# Fitting a minibinder to an FeS cluster biogenesis protein

A tyrosine projects from a helix at the heart of this site, with hydrophobic residues around it and an open strand edge nearby. The target is an FeS cluster biogenesis domain-containing protein from unclassified Elusimicrobiota, possibly just one domain of it.

Target sequence: MRTFVTPGYLKALSEHSIDSPALYAPGSKALNILSKGGDPSWVVGDPTVQVESGIQEDDGRTLKVPSSFSFYAVRDDHEADCSCGCGGGSVVTFMLPEEY

Starting minibinder, 94 residues: EIRVIIRRTGNRLRIEVELGNAIIIVNVDISNGDRYRFEASMIRIDDDDDDEEDEEIFQYAIMMAMAFAYNYLQNIDIEELRRMLMRALPRLLQ

The two are predicted to dock like this:
Amino acid sequence: MRTFVTPGYLKALSEHSIDSPALYAPGSKALNILSKGGDPSWVVGDPTVQVESGIQEDDGRTLKVPSSFSFYAVRDDHEADCSCGCGGGSVVTFMLPEEY
Amino acid sequence: EIRVIIRRTGNRLRIEVELGNAIIIVNVDISNGDRYRFEASMIRIDDDDDDEEDEEIFQYAIMMAMAFAYNYLQNIDIEELRRMLMRALPRLLQ
Repeated sequence: MRTFVTPGYLKALSEHSIDSPALYAPGSKALNILSKGGDPSWVVGDPTVQVESGIQEDDGRTLKVPSSFSFYAVRDDHEADCSCGCGGGSVVTFMLPEEY
Repeated sequence: EIRVIIRRTGNRLRIEVELGNAIIIVNVDISNGDRYRFEASMIRIDDDDDDEEDEEIFQYAIMMAMAFAYNYLQNIDIEELRRMLMRALPRLLQ
């Protein structure tokens, strides 16, 4: 699985103490969820969510998780002949909502 | 055991983190045009490790290595980045 992040997402992280392991918990959770395939295929970091297990949306594809800032983590599954040159497989992209 | 190797070739930065039975690879393109592209992937070294808790540790390391790579582009030379990663990554094993 290949993981991309936008500069905006990383800038948001860098406004915190980047050597703190706790900073990476929402991103690590998103990767864990998205690596399993199927739904959810979207993980949304949401500062207003207080349920540690997250809040599943009615669409079944989206899981909102606690985070210190808003982000999207979106999984896209690519065919072996994909024009992106990935050779097939899953791609996860972390971005800010305004970057979508 | 943790190993960090950082190589720069022109406008490309490559960070290799050996952590347990996995290698995390972060590639950054810092070419002109002000578009940084951050990509990470993981290669398992040994198939015998079925522990899902190890998977979570590697996912933390992916996110941490990408954040540290971004910080390098702001202020820190390669050797300092390597030292910072060598100090921070062991915390994931505790």

That tyrosine is target Y24, and the binder's first helix meets it with Y60, M63, M64 and A67. The binder's fourth strand pairs with target residues R2 to V5, while its second helix reaches target D19 and P21. Nobody has measured binding here: every structure and outcome is a computed prediction.

Each trial mutates the incumbent, the best design so far, and mutations carry forward only when they improve on it. Mutations always refer to the binder.

## The paired strand and the helices beside it

Trial 1 makes A88Q in the second helix, where alanine has no lasting contact with the target. The mutation is predicted to disfavor binding. Q88 only grazes target D19, so the longer polar side chain may crowd this edge without earning a useful interaction.

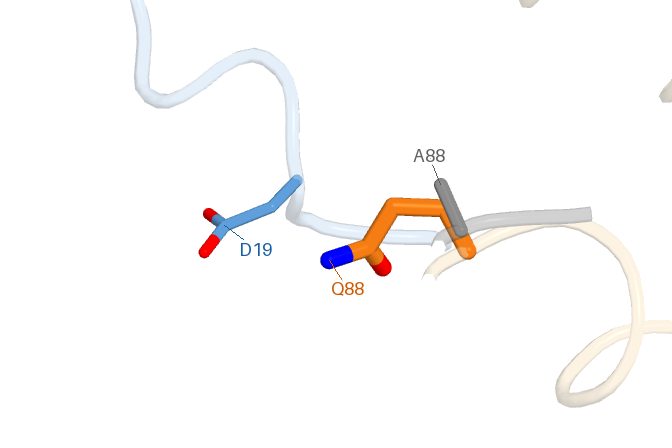
A88Q near target D19, with the old side chain in gray, the new one in orange and the target residue in blue. In every panel, a dashed line is a polar contact in that particular model; some don't hold up in repeat predictions, and the text doesn't count them.

Trial 2 is Y36L+R37M+E56K. Loop residue Y36 brushes target P7, strand residue R37 rests on target F4, and E56 in the first helix makes a backbone hydrogen bond to target S28. With these mutations, the binder likely ranks below the incumbent. L36 takes over F38's backbone bond to target V5, F38 moves to target T3, M37 lies against target R2 and F4, and K56 loses contact. The strand pairing has slipped by two residues, though the cost could also come from position 56.

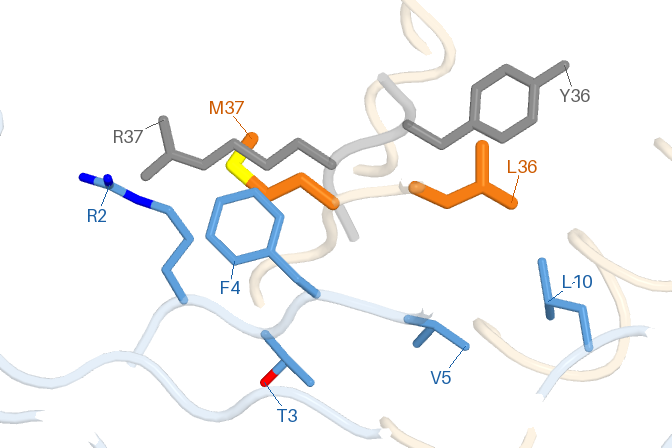
Y36L+R37M with target R2, T3, F4, V5 and L10, the old binder overlaid on the new pose.

Trial 3 combines E39D+S41I+M66N. On the strand, E39 forms a salt bridge with target R2 and touches F4, while S41 skims target M1. From the first helix, M66 covers target V5. The model says this set greatly weakens the interface. No reliable bound arrangement emerges, so there are no contacts to read. Placing a polar asparagine against V5 is one plausible cause.

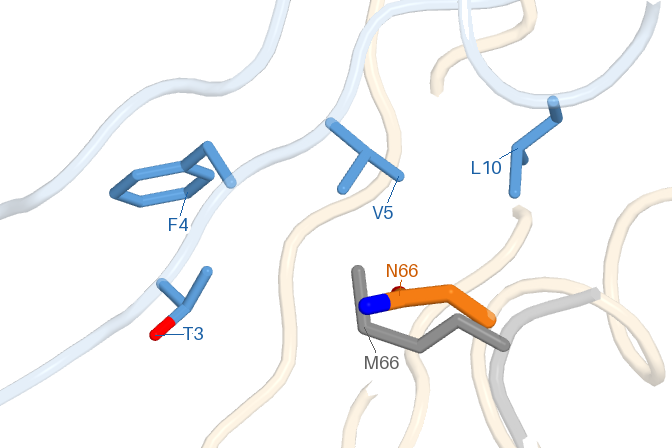
M66N with target T3, F4, V5 and L10.

Trial 4, E39K+M64F+R87F, changes the salt-bridge partner of target R2, a methionine against target Y24, and a second-helix arginine just reaching target D19. Carrying these, the binder is expected to attach far less firmly. Again the model cannot place it with confidence. Lysine facing R2 could be repulsive, but either phenylalanine might contribute too.

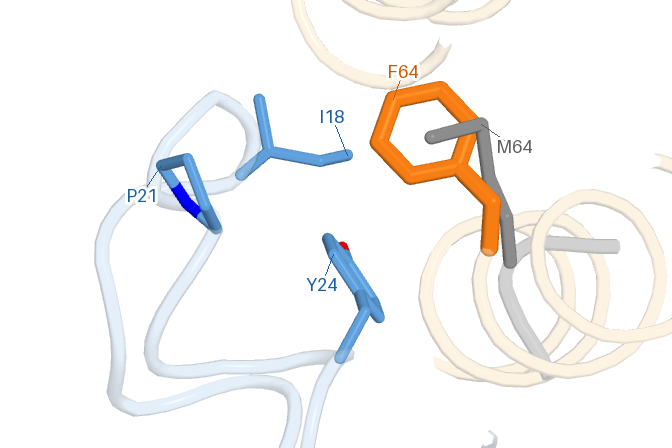
M64F with target I18, P21 and Y24.

## The helical face around target Y24 and I18

Trial 5 puts Q59N+Y60D+M64I in the first helix. Q59 touches target S28 and L31 and hydrogen-bonds to N32, Y60 spans target Y24, A25 and S28, and M64 also meets Y24. The combination is predicted to strongly disfavor binding. N59 lets go of N32, D60 hydrogen-bonds to S28 but leaves Y24 and A25, and I64 stays on Y24. Contacts with target I18 also rearrange. Losing cover over Y24 and A25 is a reasonable suspect.

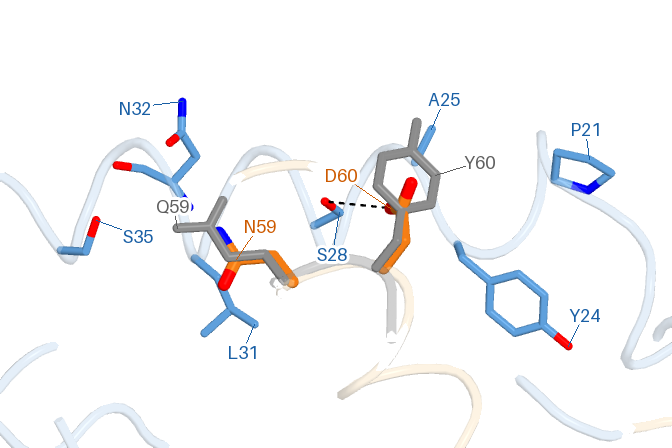
Q59N+Y60D among target residues including Y24, A25, S28, L31 and N32.

Trial 6 is F38V+F68W+R91K. F38 pairs through its backbone with target V5 and leans on L10, F68 contacts target I18 and D19, and R91 bonds to the target's D19 backbone and touches P21. With this set, the binder likely falls below the incumbent. W68 gains a hydrogen bond to target Y24 and K91 a salt bridge to D19, but V38 shifts to pair with target T3, and E39 loses its bridge to target R2. The new polar contacts apparently do not repay what is given up.

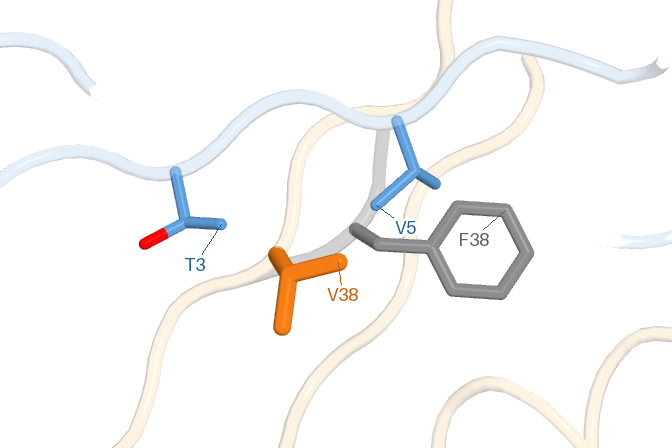
F38V with target T3 and V5, the old binder overlaid on the new pose.

Trial 7 makes F68V+Y70F+N71G, further along the first helix. F68 and N71 both meet target I18, while Y70 lies across target L10, K11 and S14. The model says these mutations weaken the interface. F70 keeps the tyrosine's partners, but V68 and G71 fall out of contact, and the backbone bonds from binder F38 and A40 disappear. The smaller side chains probably cannot reach the I18 loop.

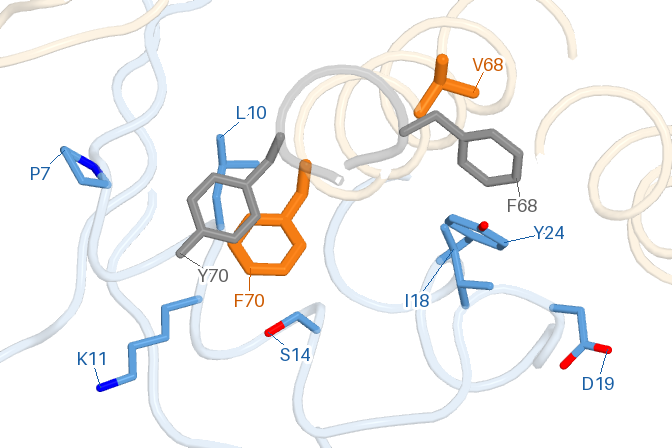
Y70F+F68V among target residues including L10, K11, S14, I18 and D19.

## The strand edge and the pocket by target Y9 and L31

Trial 8 is R37V+E39D+M63Q. R37 and E39 flank target F4, with E39 bridging to R2, and M63 nestles among target Y9, Y24, G27, L31 and F94. Carrying these, the binder is expected to attach about as firmly, so the incumbent stays. V37 still touches F4, D39 keeps the salt bridge, and Q63 hydrogen-bonds to Y9 while giving up L31 and F94. The strand pairing shifts here too, so a shift need not bring a net loss. Gains and losses may simply cancel.

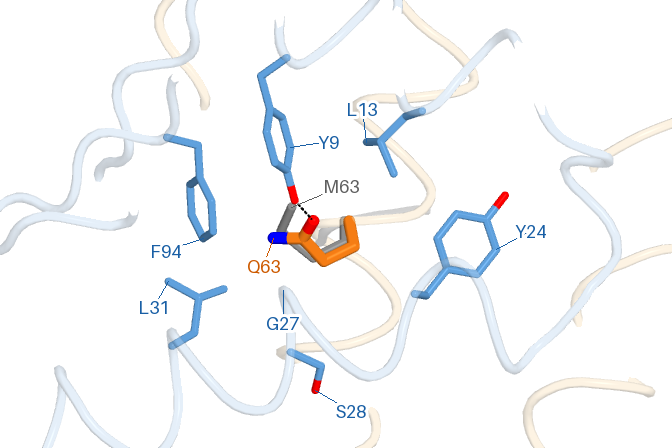
M63Q among target residues including Y9, Y24, G27, L31 and F94.

Trial 9, Y36V+R37Y+A40T, alters a light contact with target P7, the side chain on target F4, and an alanine whose backbone pairs with target T3. The set is predicted to heavily disfavor binding. Y37 stays on F4, but V36 and T40 make only glancing contacts, and the backbone bonds to target T3 and V5 vanish without replacement. A branched threonine may fit poorly where alanine sits, although its effect is not isolated.

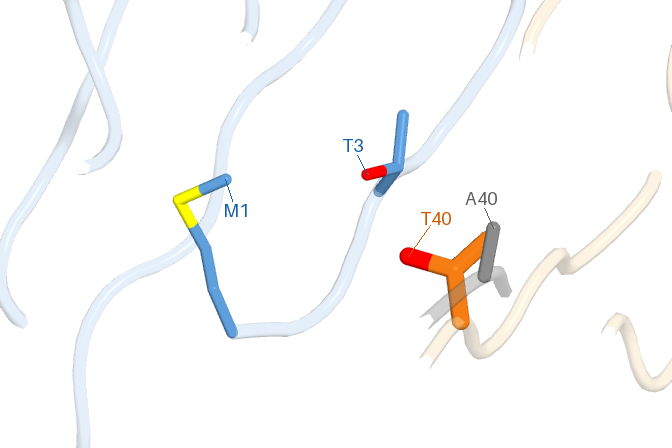
A40T with target M1 and T3, the old binder overlaid on the new pose.

Trial 10 tests Q59N alone, shortening the glutamine that touches target S28 and L31 and hydrogen-bonds to N32. With Q59N, the binder likely ranks above the incumbent, and it takes over that role. N59 keeps S28 and L31 but drops the N32 bonds, so the contacts do not explain the gain. Perhaps the shorter amide costs less to hold in place. The result also points toward Y60D, M64I or the combination as the trouble in trial 5.

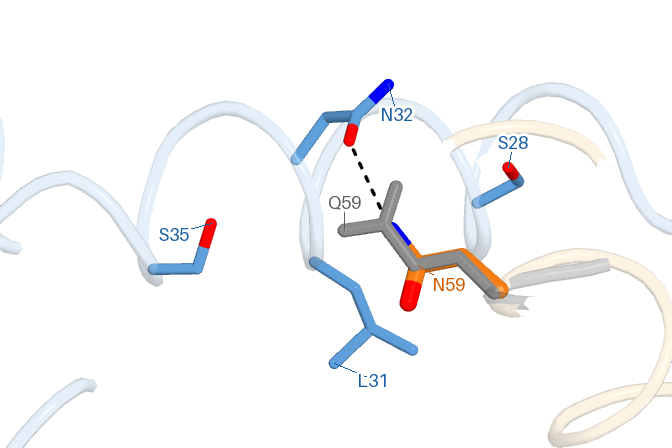
Q59N with target S28, L31, N32 and S35.

## Where the strand and first helix meet the target

Trial 11 adds R35L+M42E+E55M to the Q59N design. Loop residue R35 grazes target P7, strand residue M42 has no stable partner on the target, and helix residue E55 just reaches target N32. The model says the trio weakens the interface. L35 and E42 make no lasting contact, M55 remains marginal, and binder Y70 loses a contact that it has with P7 in this incumbent. That explains little, and an effect within the binder's own fold is possible.

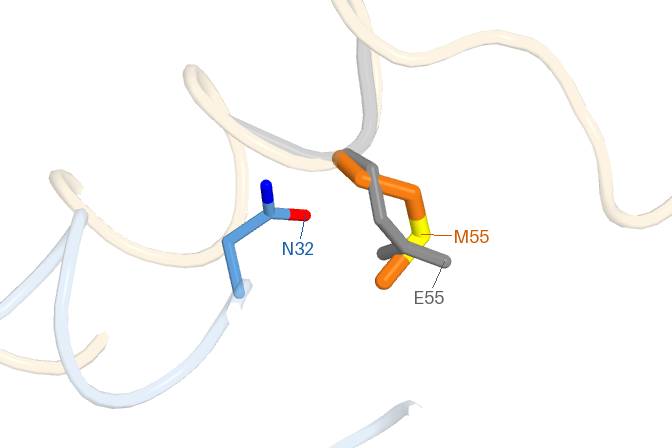
E55M beside target N32.

Trial 12 is Y36R+N59V+M66N, replacing residues that respectively brush target P7, meet target S28 and L31, and cover target V5. Carrying these, the binder is expected to attach much less firmly. No dependable complex is predicted. Both trials containing M66N end this way, which suggests that position 66 needs a hydrophobic side chain, though neither tests it alone.

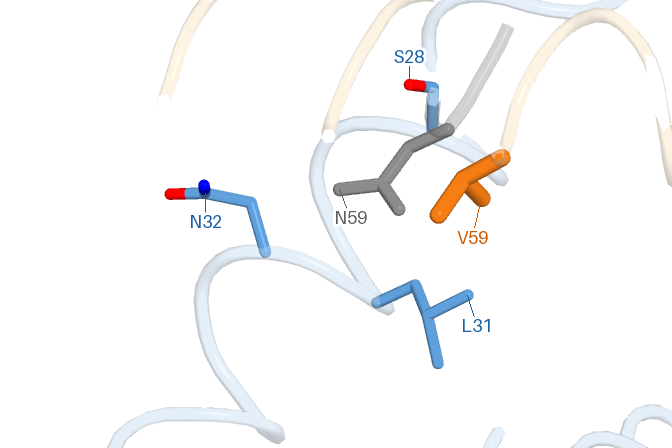
N59V with target S28, L31 and N32.

Trial 13 makes A40T+S41W+Y70I. A40 pairs with target T3, S41 skims target M1, and Y70 stretches over target P7, L10, K11 and S14. These mutations are predicted to sharply disfavor binding. The binder's placement becomes too uncertain to interpret. Extra bulk on the strand and loss of the broad aromatic ring are both plausible causes.

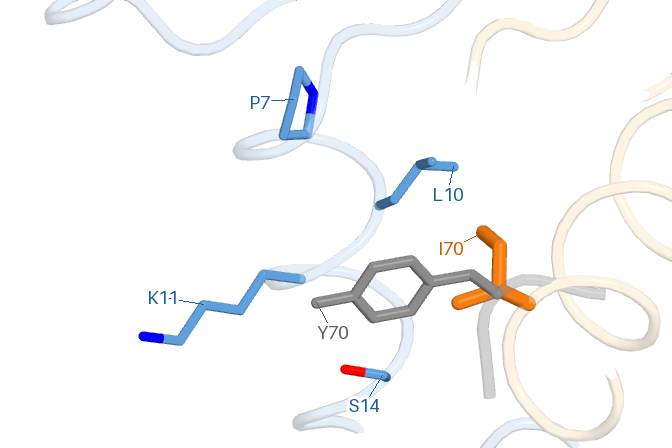
Y70I with target P7, L10, K11 and S14.

Trial 14 makes M66F alone, at the methionine over target V5. With M66F, the binder likely ranks alongside the incumbent, which stays. F66 reaches target T3 as well as V5, while binder Y70 leaves target P7. This patch seems to accept either large hydrophobic side chain.

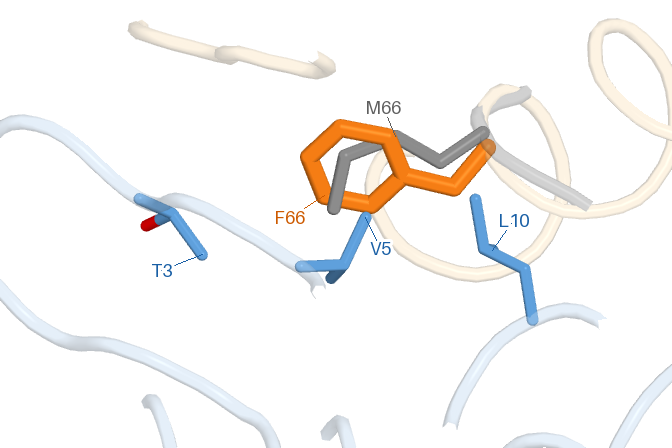
M66F with target T3, V5 and L10.

Trial 15 combines S41E+Y60K+M66F. S41 lightly touches target M1, Y60 covers target Y24, A25 and S28 with a backbone bond to S28, and M66 sits on target V5. The model says this set strengthens the interface, and all three mutations join Q59N in the incumbent. E41 grazes target M1 and R2, K60 lies along the same residues as the tyrosine without that backbone bond, and F66 adds target T3. Binder A67 and F68 pick up target I18 and D19 respectively, while Y70 leaves target P7.

Lysine's long hydrocarbon stem may provide cover that aspartate cannot, and glutamate may complement the charge of R2. Since M66F alone is neutral, the gain probably involves one or both of its companions.

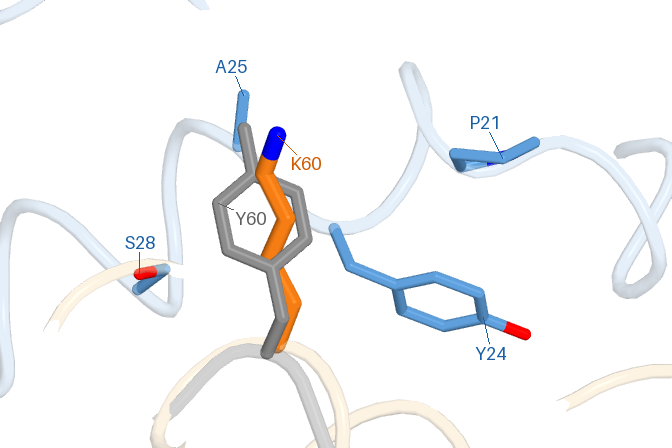
Y60K with target P21, Y24, A25 and S28.

## The target's I18 and D19 loop and its F4 ring

Trial 16 is I23V+D34P+A88Q, in the third strand, a loop and the second helix. None of the original residues contacts the target consistently. Carrying these, the binder is expected to attach far less firmly. V23 remains out of contact, P34 brushes target P7, Q88 presses against target D19, and binder A67 gains target L13. A88Q is already unfavorable alone in trial 1, and the other mutations might disturb the binder's fold. The added contacts do not explain so large a drop.

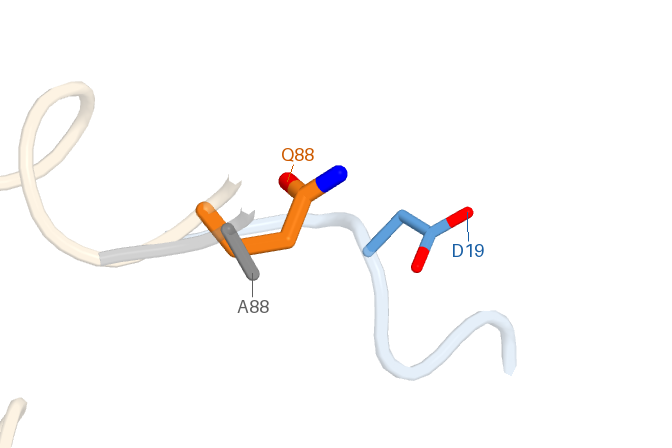
A88Q beside target D19.

Trial 17 makes M84R at a second-helix position with no persistent target contact. It is predicted to have a neutral influence on binding and is not kept. R84 makes no lasting contact either, so an arginine in the general vicinity of target D19 apparently offers little.

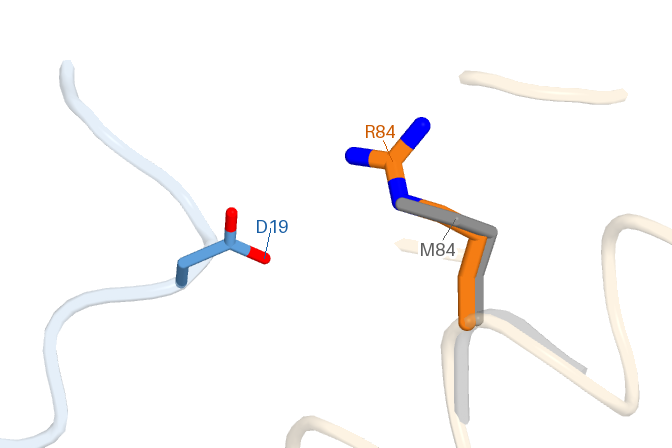
M84R with target D19.

Trial 18 makes A67F, at the first-helix alanine lying against target I18 and Y24. With A67F, the binder likely ranks below the incumbent. The ring reaches target L13, S14, L23 and Y24, but binder positions 67, 68 and 71 all lose I18, and M63 loses target L31. The larger side chain probably acts as a wedge, lifting its neighbors off the surface.

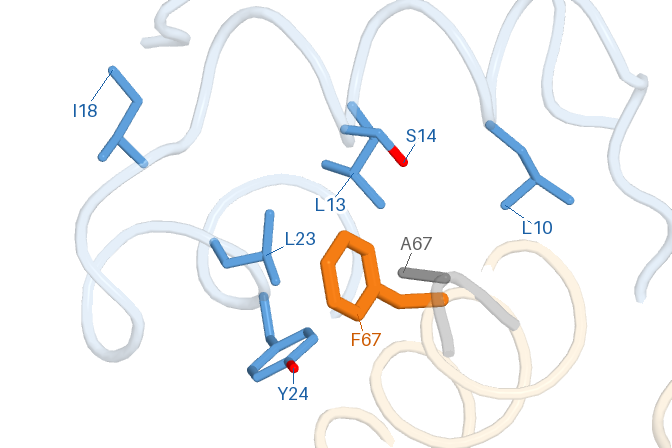
A67F with target L10, L13, S14, I18, L23 and Y24.

Trial 19 makes R37A, trimming the strand arginine that rests on target F4. The model says this greatly weakens the interface. A37 no longer reaches the target, and binder F68 loses target D19. Arginine's stem likely serves as a packing surface for the F4 ring. Valine keeps that contact in the neutral trial 8, which suggests that covering F4 matters more than positive charge.

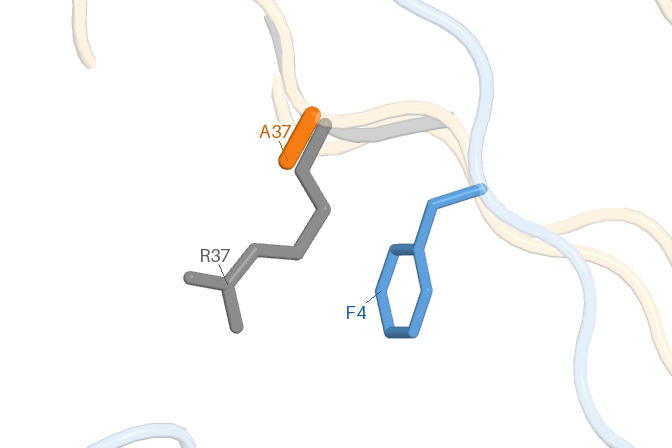
R37A beside target F4.

## The whole interface

The best design is the one from trial 15, carrying S41E+Q59N+Y60K+M66F, and it is predicted to be a far better binder than the starting design.

Final sequence: EIRVIIRRTGNRLRIEVELGNAIIIVNVDISNGDRYRFEAEMIRIDDDDDDEEDEEIFNKAIMMAFAFAYNYLQNIDIEELRRMLMRALPRLLQ

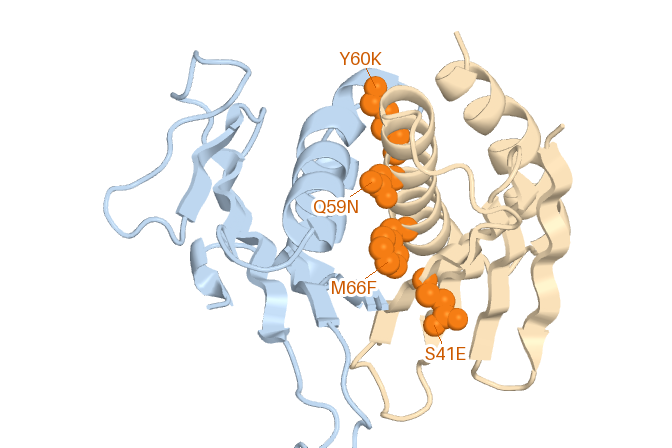
The final complex, with the target in pale blue, the binder in pale orange and the side chains that differ from the start as orange spheres.

The predictions favor a binder that pairs a strand with the target's open edge and lays a helix across target Y24. On the strand, binder F38 and A40 bond through their backbones to target V5 and T3. Position 37 needs enough side chain to cover target F4, and an acidic residue at 39 suits target R2.

Along the first helix, the favored design has a short amide at 59, a long side chain at 60, methionines at 63 and 64 against target Y24, and a large hydrophobic residue at 66 over target V5. Glutamine at 63 is tolerated in one combination. Position 67 does better small, apparently letting binder F68 and N71 reach target I18, while an aromatic ring at 70 covers target L10, K11 and S14. From the second helix, R91 bonds to the backbone of target D19 and joins binder L92 against target P21.

Single mutations give the clearest predicted warnings: avoid alanine at 37, phenylalanine at 67 and glutamine at 88. Lysine at 39, threonine at 40, aspartate at 60 and asparagine at 66 are also suspect, but appear only in combinations. Overall, the predictions seem to favor keeping strand and helix seated together over adding hydrogen bonds or bulk at any one spot.